A minibinder against a fruit fly maleylacetoacetate isomerase

A lone tryptophan stood out in the binding site, seated in a loop beside an arginine. It belonged to the target, probable maleylacetoacetate isomerase 2 from Drosophila melanogaster.

Target sequence: MSTNLCPNASSSDIQPILYSYWRSSCSWRVRIAMNLKEIPYDIKPISLIKSGGEQHCNEYREVNPMEQVPALQIDGHTLIESVAIMHYLEETRPQRPLLPQDVHKRAKVREIVEIICSGIQPLQNLIVLIHVGEEKKKEWAQHWITRGFRAVEKALSTSAGKYCVGDEISMADCCLVPQVFNARRFHVDLRPYPIILRIDRELESNPAFRAAHPSNQPDCPPELPNK

Starting binder, 90 residues: RRLRRLTREEGEAARMILQFNVEFDLEDLTDRALDEIEREFDDHPPEGRRFARRFLRRFKRASPAERRRMLRQLDRRARRALGPFGPYNR

The predicted pose of the binder on its target:
Amino acid sequence: MSTNLCPNASSSDIQPILYSYWRSSCSWRVRIAMNLKEIPYDIKPISLIKSGGEQHCNEYREVNPMEQVPALQIDGHTLIESVAIMHYLEETRPQRPLLPQDVHKRAKVREIVEIICSGIQPLQNLIVLIHVGEEKKKEWAQHWITRGFRAVEKALSTSAGKYCVGDEISMADCCLVPQVFNARRFHVDLRPYPIILRIDRELESNPAFRAAHPSNQPDCPPELPNK
Amino acid sequence: RRLRRLTREEGEAARMILQFNVEFDLEDLTDRALDEIEREFDDHPPEGRRFARRFLRRFKRASPAERRRMLRQLDRRARRALGPFGPYNR
Repeated sequence: MSTNLCPNASSSDIQPILYSYWRSSCSWRVRIAMNLKEIPYDIKPISLIKSGGEQHCNEYREVNPMEQVPALQIDGHTLIESVAIMHYLEETRPQRPLLPQDVHKRAKVREIVEIICSGIQPLQNLIVLIHVGEEKKKEWAQHWITRGFRAVEKALSTSAGKYCVGDEISMADCCLVPQVFNARRFHVDLRPYPIILRIDRELESNPAFRAAHPSNQPDCPPELPNK
Repeated sequence: RRLRRLTREEGEAARMILQFNVEFDLEDLTDRALDEIEREFDDHPPEGRRFARRFLRRFKRASPAERRRMLRQLDRRARRALGPFGPYNR
């Protein structure tokens, strides 16, 4: 439900708009973060497939010169890059934090975020998989997800409590759940990663994560297979 | 036998089919699901739309093994028409 948090009509009072694709891992991270912080927002769907990718049209290039989702219009600004967006939200809406107070735990959150967001997910972007080609794309995706999940699982062996770092949900959890979905999509064997699997299962029932799930997005196709 | 080079519109439609394949693994889809994908081309420019419809109708009648072969050939044809990065080369 969209709510007006301030009756004043300044640009900072306008409800945020998230440019999102339902199955985009990076868009999903931001949906989770905004839901956890209880920030109301509107979804503006950008299909990465229709018309050769709507993110490539002239209008969207003005929003995001990387021609990618997500982009977030908030507080009179347009922000891009999912991790940068989440940190902006953390700095401007600190009431429901996604980073722990303890600096060592904060570093662990950032390590897991960077392994996933820099070291795993970009190698499964649509442009990369199209370049790799039909014969090799599955092996390519499986290789890099497996390599990265080995590292994430090892990091979690020392950091995890109920969630990725201790017992409070963090940015690491916001990044992990979309990456596990992506791993299943490419048929990665997840049995070697029991901590990853436990945390993913634990978060499945969380209302913020459930509402952010691709199958619950307005642009999820009703006639095509989900997941 | 060597297939003719696709036009740019046909290459773009082919690339769109390959993007749907990354998303949905087309080889195992039902006729109903493939019909939904075909409708996504209704607003595509005419050469590409005709190409996509012809391809997908043939694809529906093909076995999974034939579908895999058709997709690999489509990939090679799209690369010849657009290059490996296609519409992302700006």

All structures and outcomes described here were computed, and none was tested at the bench. Each mutant was made from the working design, the best binder up to that point, and compared with it.

The first mutant changed glutamate 36 to phenylalanine and histidine 44 to glutamate. Glu36, on binder helix 2, had rested against target Glu223 and Leu224, while His44, in a binder loop, had no lasting contact. Predicted binding improved greatly, and this became the working design. Phe36 kept both neighbours and added target Pro221, and Glu44 hydrogen-bonded to the backbone of target Ser51, although binder Arg32 lost its salt bridge to target Glu223. A ring plausibly suited this nonpolar and acidic patch better than an acid did, but neither change could be credited alone.

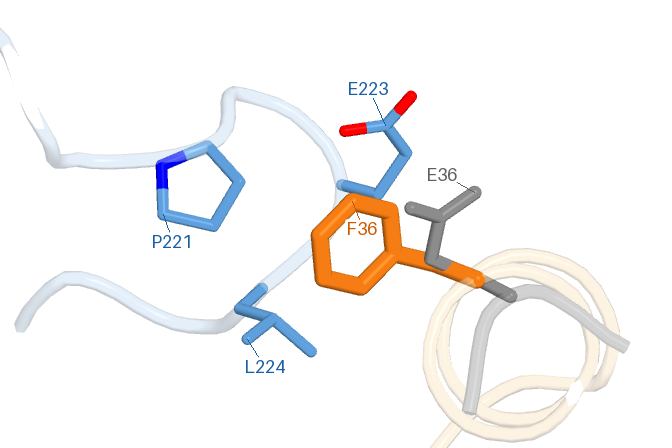
Glutamate 36 to phenylalanine, with the old side chain in gray, the new in orange, and target Pro221, Glu223 and Leu224 in blue. Here and below, any dashes link polar atoms that lie close in one sampled model; a bond that most other predictions lack is treated as absent in the text.

Phenylalanine 85 to methionine altered a binder loop residue that lay against target His131. In the model, this mutant behaved much like the working design and was not kept. Met85 touched the same histidine, which suggested that the contact did not require an aromatic ring.

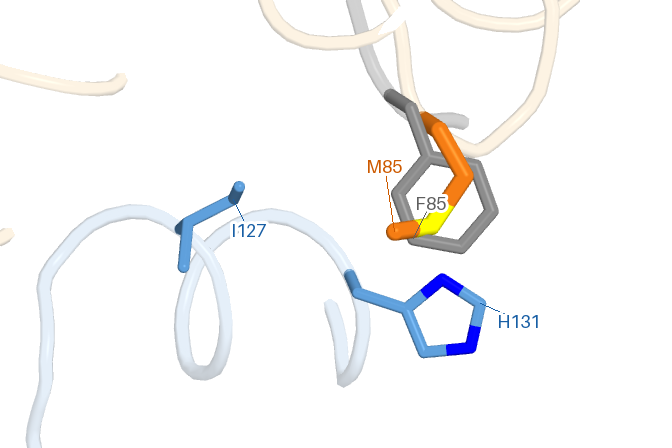
Phenylalanine 85 to methionine, near target Ile127 and His131.

Glutamine 19 to methionine came together with phenylalanine 85 to leucine. Gln19, on binder helix 1, had touched target Ile49, Leu126 and Ile130, and Phe85 had touched target His131. The predicted interaction was essentially unaffected, so the working design stood. Both new side chains kept the old partners. Elsewhere, binder Phe24 gained contact with target Pro225, while binder Glu23 lost its salt bridge to target Arg23, so gains and losses may have cancelled.

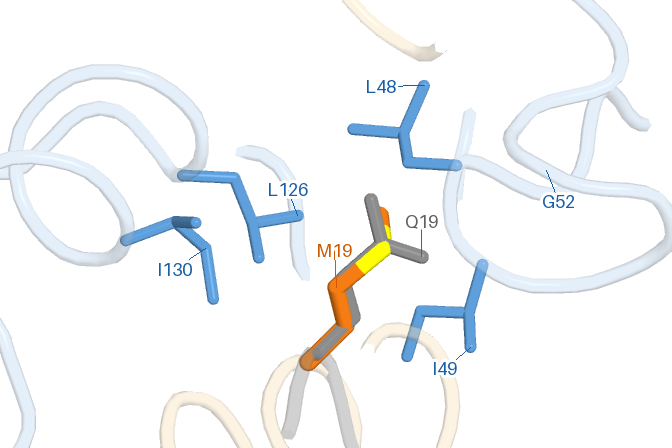
Glutamine 19 to methionine, among target Leu48, Ile49, Gly52, Leu126 and Ile130.

The next mutant combined valine 22 to glutamate with glutamate 44 to histidine. Val22, on binder helix 1, had nestled among target Leu126, Leu129, Ile130 and Lys137, and Glu44 had bonded to the backbone of target Ser51. By the model's reckoning this was a far weaker binder, and it was dropped. Glu22 formed salt bridges with target Lys137 and Arg185 but left the three nonpolar residues, His44 found no stable partner, and the binder shifted on the target. The new charge pairs probably could not repay the lost hydrophobic packing, though the missing bond at position 44 may also have mattered.

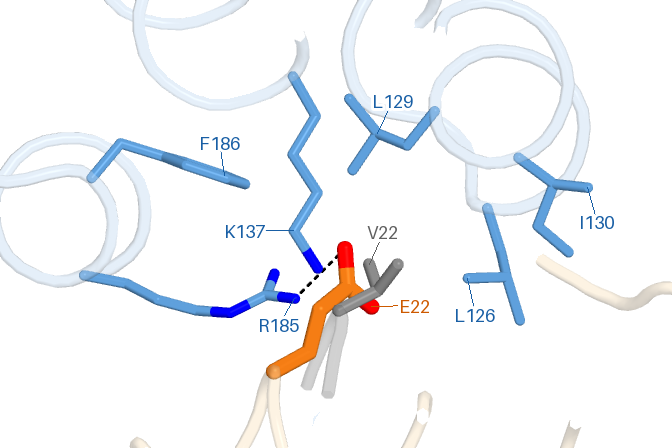
Valine 22 to glutamate, with target Leu126, Leu129, Ile130, Lys137 and Arg185.

Asparagine 21 to aspartate replaced a residue of binder helix 1 that had hydrogen-bonded to target Glu134. The change was predicted to favor complex formation slightly and was carried forward. Asp21 made a salt bridge with target Lys137 while sitting near the like charge of target Glu134. That repulsion may have offset part of the attraction.

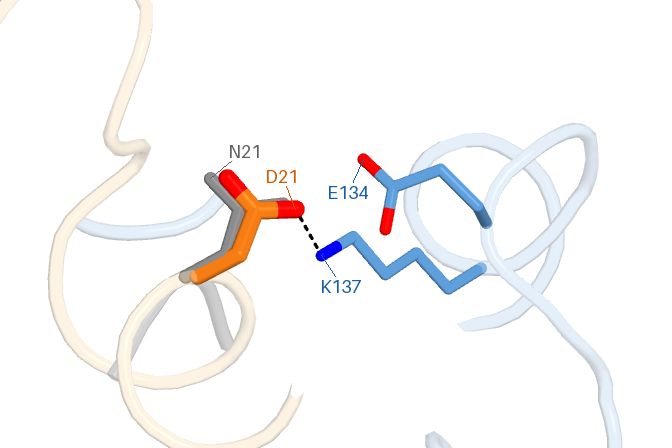
Asparagine 21 to aspartate, beside target Glu134 and Lys137.

Glutamine 19 to methionine was then tried alone, with the glutamine still lying against target Ile49, Leu126 and Ile130. With methionine present, the binder's modelled hold tightened slightly, and the change joined the working design. Met19 kept those neighbours and reached target Gly52, while binder Asp43 gained a salt bridge to target Lys50. A flexible nonpolar chain probably matched these surroundings a little better than an amide. The earlier mutant with Met19 had carried Leu85 and lacked Asp21, either of which might have obscured so small a gain.

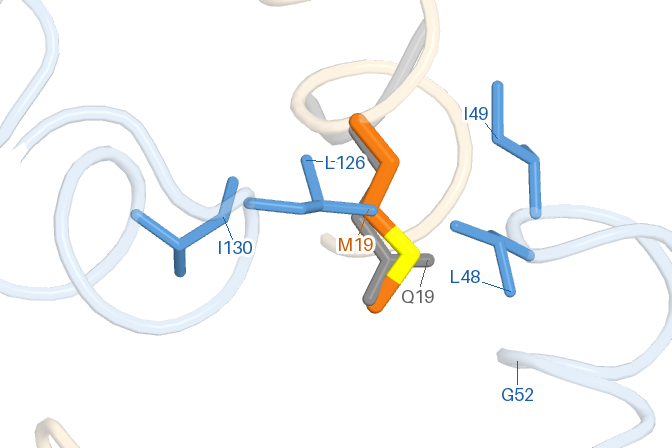
Glutamine 19 to methionine, with target Leu48, Ile49, Gly52, Leu126 and Ile130.

Aspartate 75 to lysine reversed a charge on binder helix 4, where the aspartate had leaned on target Glu134 and hydrogen-bonded to its backbone. Predicted binding deteriorated, and Asp75 stayed. Lys75 paired with target Glu135 but gave up the hold on target Glu134, as did binder Leu18. The backbone bond seemed to be worth more than an apparently better match of charges.

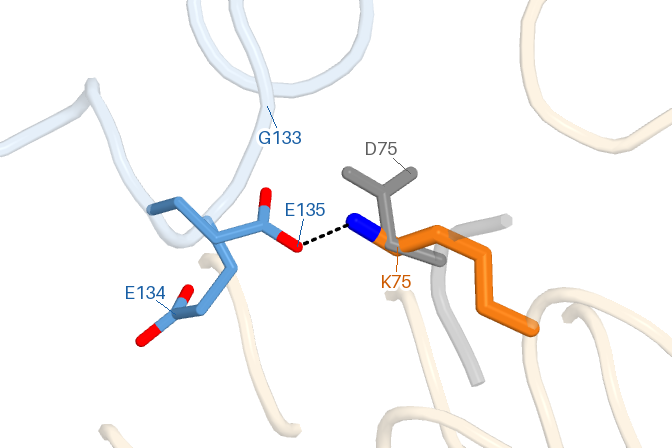
Aspartate 75 to lysine, near target Gly133, Glu134 and Glu135.

Aspartate 43 to tyrosine changed the binder loop residue paired with target Lys50. The mutant was computed to be about equivalent to the working design and was set aside. Tyr43 made no persistent contact, but binder Glu40 took up a salt bridge to the same lysine, perhaps standing in for the aspartate.

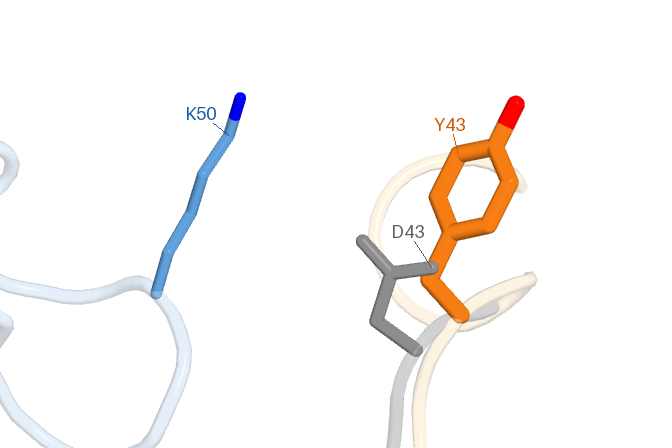
Aspartate 43 to tyrosine, with target Lys50.

Arginine 15 to tryptophan was paired with arginine 90 to asparagine. Arg15, on binder helix 1, had touched target Ile130, and Arg90, at the binder's tail, had sat near the like charge of target Arg61. The modelled interaction suffered, and neither change was kept. Trp15 still met target Ile130 and Asn90 had no regular partner, but binder Val22 lost contact with target Ile130 and Lys137. The bulky indole may have disturbed the seating of helix 1, although the two changes were not separated.

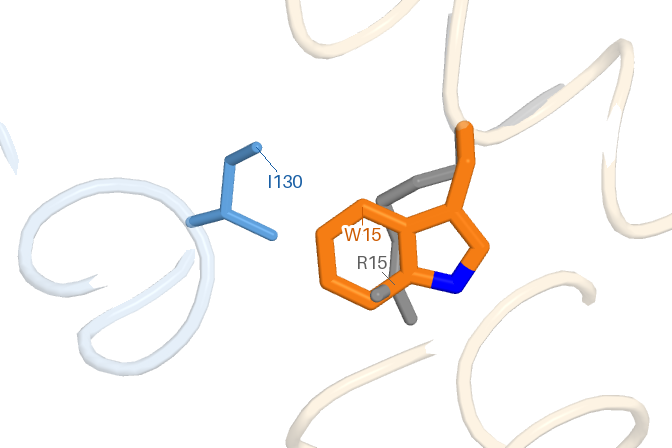
Arginine 15 to tryptophan, beside target Ile130.

Arginine 39 to tryptophan replaced a residue of binder helix 2 that formed a salt bridge with target Glu223. The model judged this a much weaker binder, so the arginine remained. Trp39 did not settle against the target, and the effects reached helix 1, where binder Leu18 lost target Glu134 and binder Met19 lost target Gly52 and Leu126. The salt bridge probably helped to position the binder as a whole.

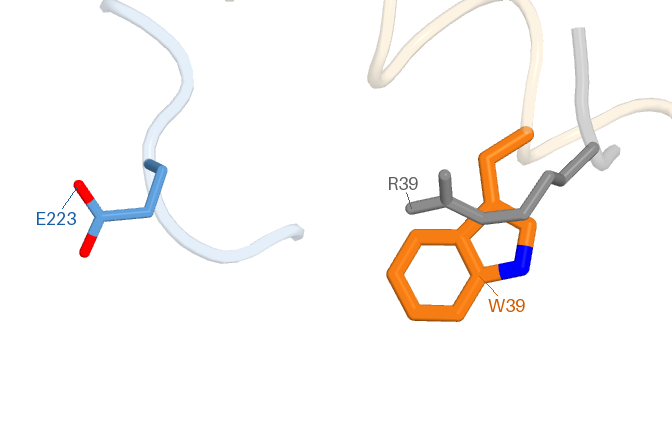
Arginine 39 to tryptophan, with target Glu223.

Phenylalanine 85 to histidine returned to the binder loop residue lying on target His131. The prediction slightly favored complex formation, and His85 entered the working design. It had no stable contact with the target, and binder Arg15 also let go of target Ile130. The contacts did not explain the gain.

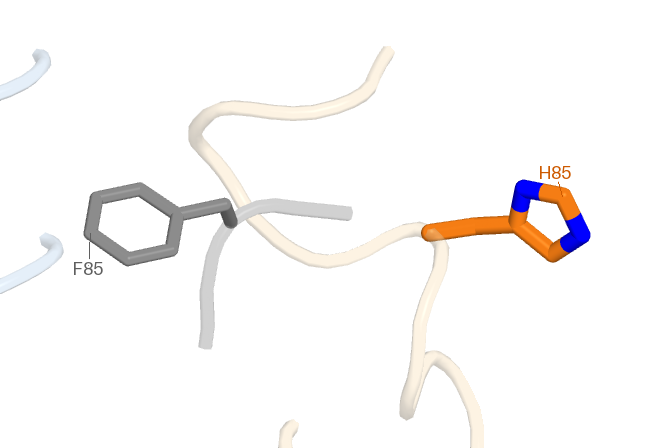
Phenylalanine 85 to histidine, with the old binder laid onto the new pose and no target residue near enough to draw.

Valine 22 to leucine came with proline 87 to arginine. Binder Val22 had fitted against target Leu126, Leu129 and Ile130, with a backbone hydrogen bond to target Arg185, while Pro87, in a binder loop, had no consistent contact. With these changes the predicted hold loosened, and both were discarded. Leu22 traded target Ile130 for Lys137, Arg87 touched target Gly52, and binder Glu23 lost its backbone bond to target Arg185. Leucine may have been too long for the space, but Arg87 could have shared the blame.

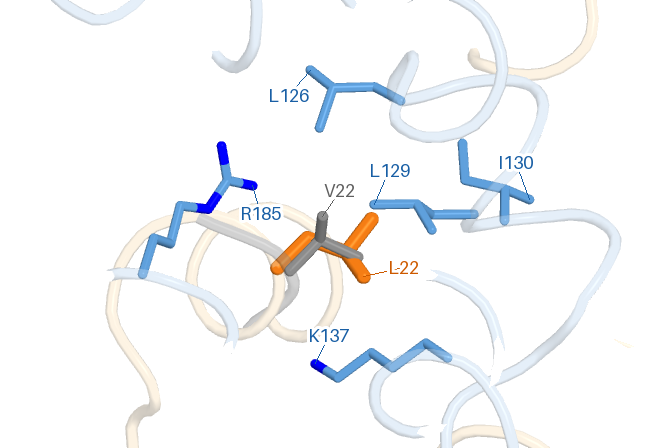
Valine 22 to leucine, among target Leu126, Leu129, Ile130, Lys137 and Arg185.

Methionine 16 to glutamate altered a residue of binder helix 1 that only grazed the target loop from Ile49 to Gly52. Computed binding declined, and Met16 was retained. Glu16 brushed the loop just as lightly, so its own contacts offered no explanation. The cost may have been indirect, since binder Val22 lost target Ile130 and binder Glu23 lost its backbone bond to target Arg185.

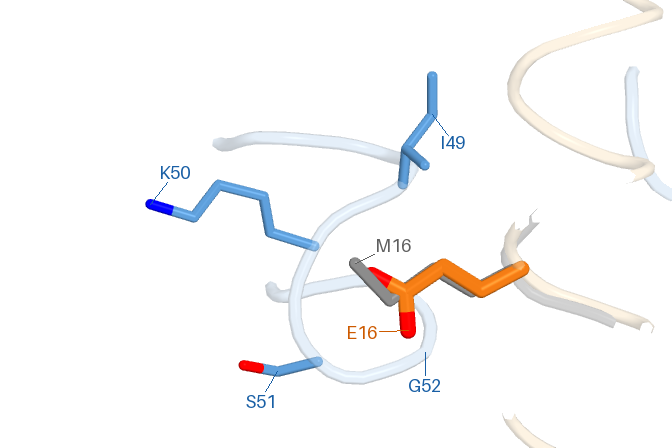
Methionine 16 to glutamate, beside target Ile49, Lys50, Ser51 and Gly52.

Valine 22 to tyrosine put an aromatic ring where the binder's valine had met target Leu126, Leu129 and Ile130. The mutant behaved as a compromised binder in the model and was not adopted. Tyr22 kept all those contacts and added target Lys137, but binder Met19 came away from target Leu126 and Ile130, and binder Leu18 from target Glu134. The ring apparently made room for itself at its neighbours' expense.

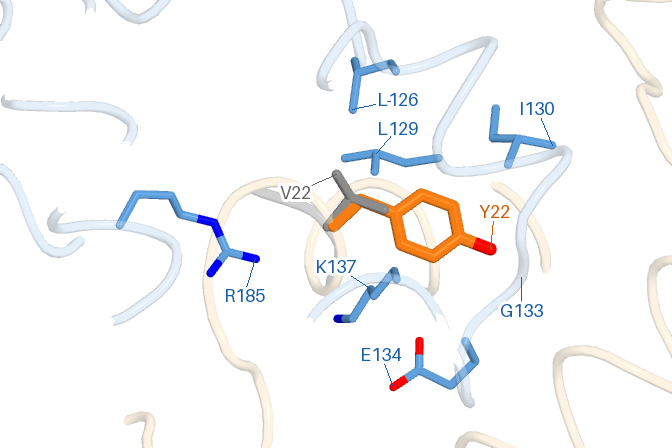
Valine 22 to tyrosine, with target Leu126, Leu129, Ile130, Glu134, Lys137 and Arg185.

Valine 22 to lysine placed a positive charge at the same binder position, facing the same nonpolar trio. The predicted interaction suffered, and valine stayed. Lys22 still touched target Leu126 and Leu129, but both it and binder Met19 lost target Ile130. Its charge may have been unwelcome near target Lys137 and Arg185. More generally, glutamate, leucine, tyrosine and lysine all reach further than valine, which suggested that a compact fit mattered here.

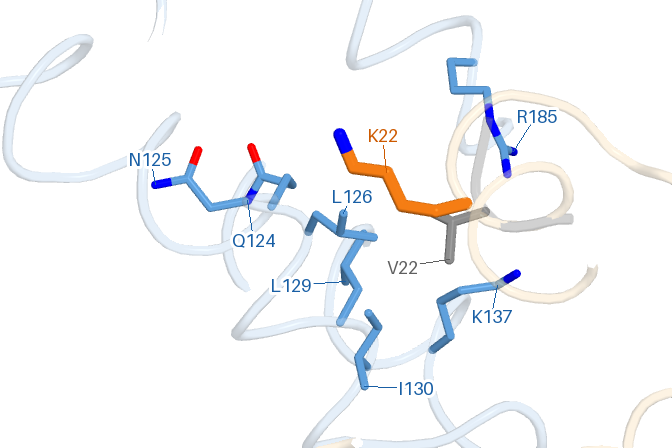
Valine 22 to lysine, near target Leu126, Leu129, Ile130, Lys137 and Arg185.

Glutamate 23 to leucine changed the adjacent residue of binder helix 1. Glu23 had made salt bridges and backbone hydrogen bonds with target Arg23 and Arg185, and had rested on target Ile49. By the model's estimate the mutant bound far more weakly, and it was rejected. Leu23 kept target Ile49 and the backbone bond to target Arg23, but both salt bridges and the bond to target Arg185 vanished, and the binder moved out of its former position. The carboxylate had probably anchored helix 1 between the two arginines.

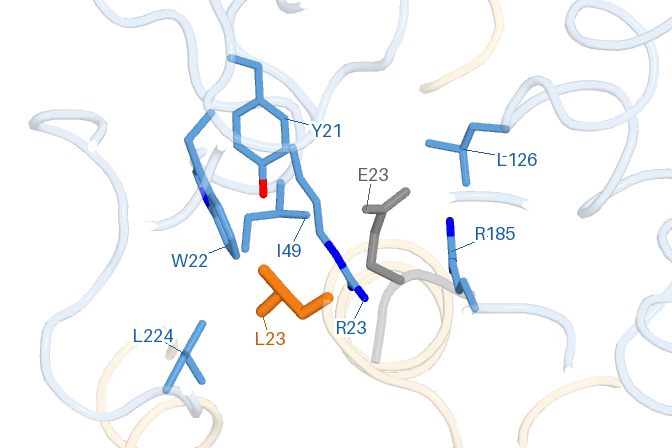
Glutamate 23 to leucine, with target Trp22, Arg23, Ile49 and Arg185.

The best design overall carried glutamine 19 to methionine, asparagine 21 to aspartate, glutamate 36 to phenylalanine, histidine 44 to glutamate and phenylalanine 85 to histidine. It was predicted to bind far better than the starting design, and the model was confident of its interface.

Final sequence: RRLRRLTREEGEAARMILMFDVEFDLEDLTDRALDFIEREFDDEPPEGRRFARRFLRRFKRASPAERRRMLRQLDRRARRALGPHGPYNR

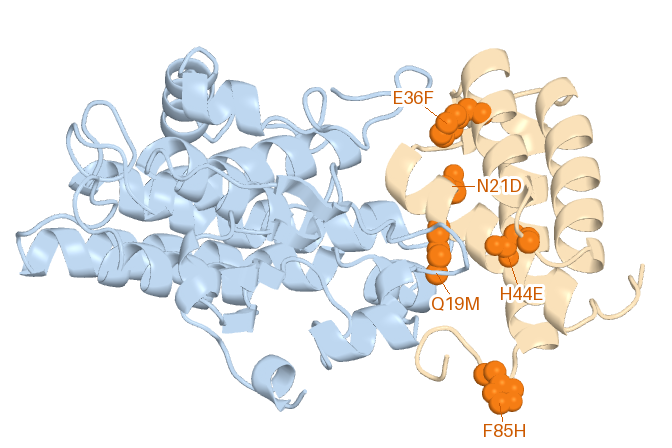
The whole final complex, with the target in pale blue, the binder in pale orange and the side chains that differ from the start as orange spheres.

The predictions favored a binder whose first helix combined a charged anchor with snug nonpolar packing. That meant glutamate at binder position 23 for target Arg23 and Arg185, and a compact valine at 22 for target Leu126, Leu129 and Ile130. Methionine at 19 and an aspartate at 21, facing target Lys137, each added a little. Binder Phe24 covered the site's tryptophan, target Trp22, but was never varied. On binder helix 2, the predictions favored arginine at 39 for target Glu223 and phenylalanine at 36 against target Pro221 and Leu224, the latter introduced only together with binder Glu44. On helix 4 they favored aspartate at 75, bonded to the backbone of target Glu134.

Binder loop positions 43 and 85 tolerated the changes tried. The predictions argued against longer side chains at 22, glutamate at 16, lysine at 75 and, most strongly among single changes, trading the salt bridges at 23 or 39 for hydrophobic side chains.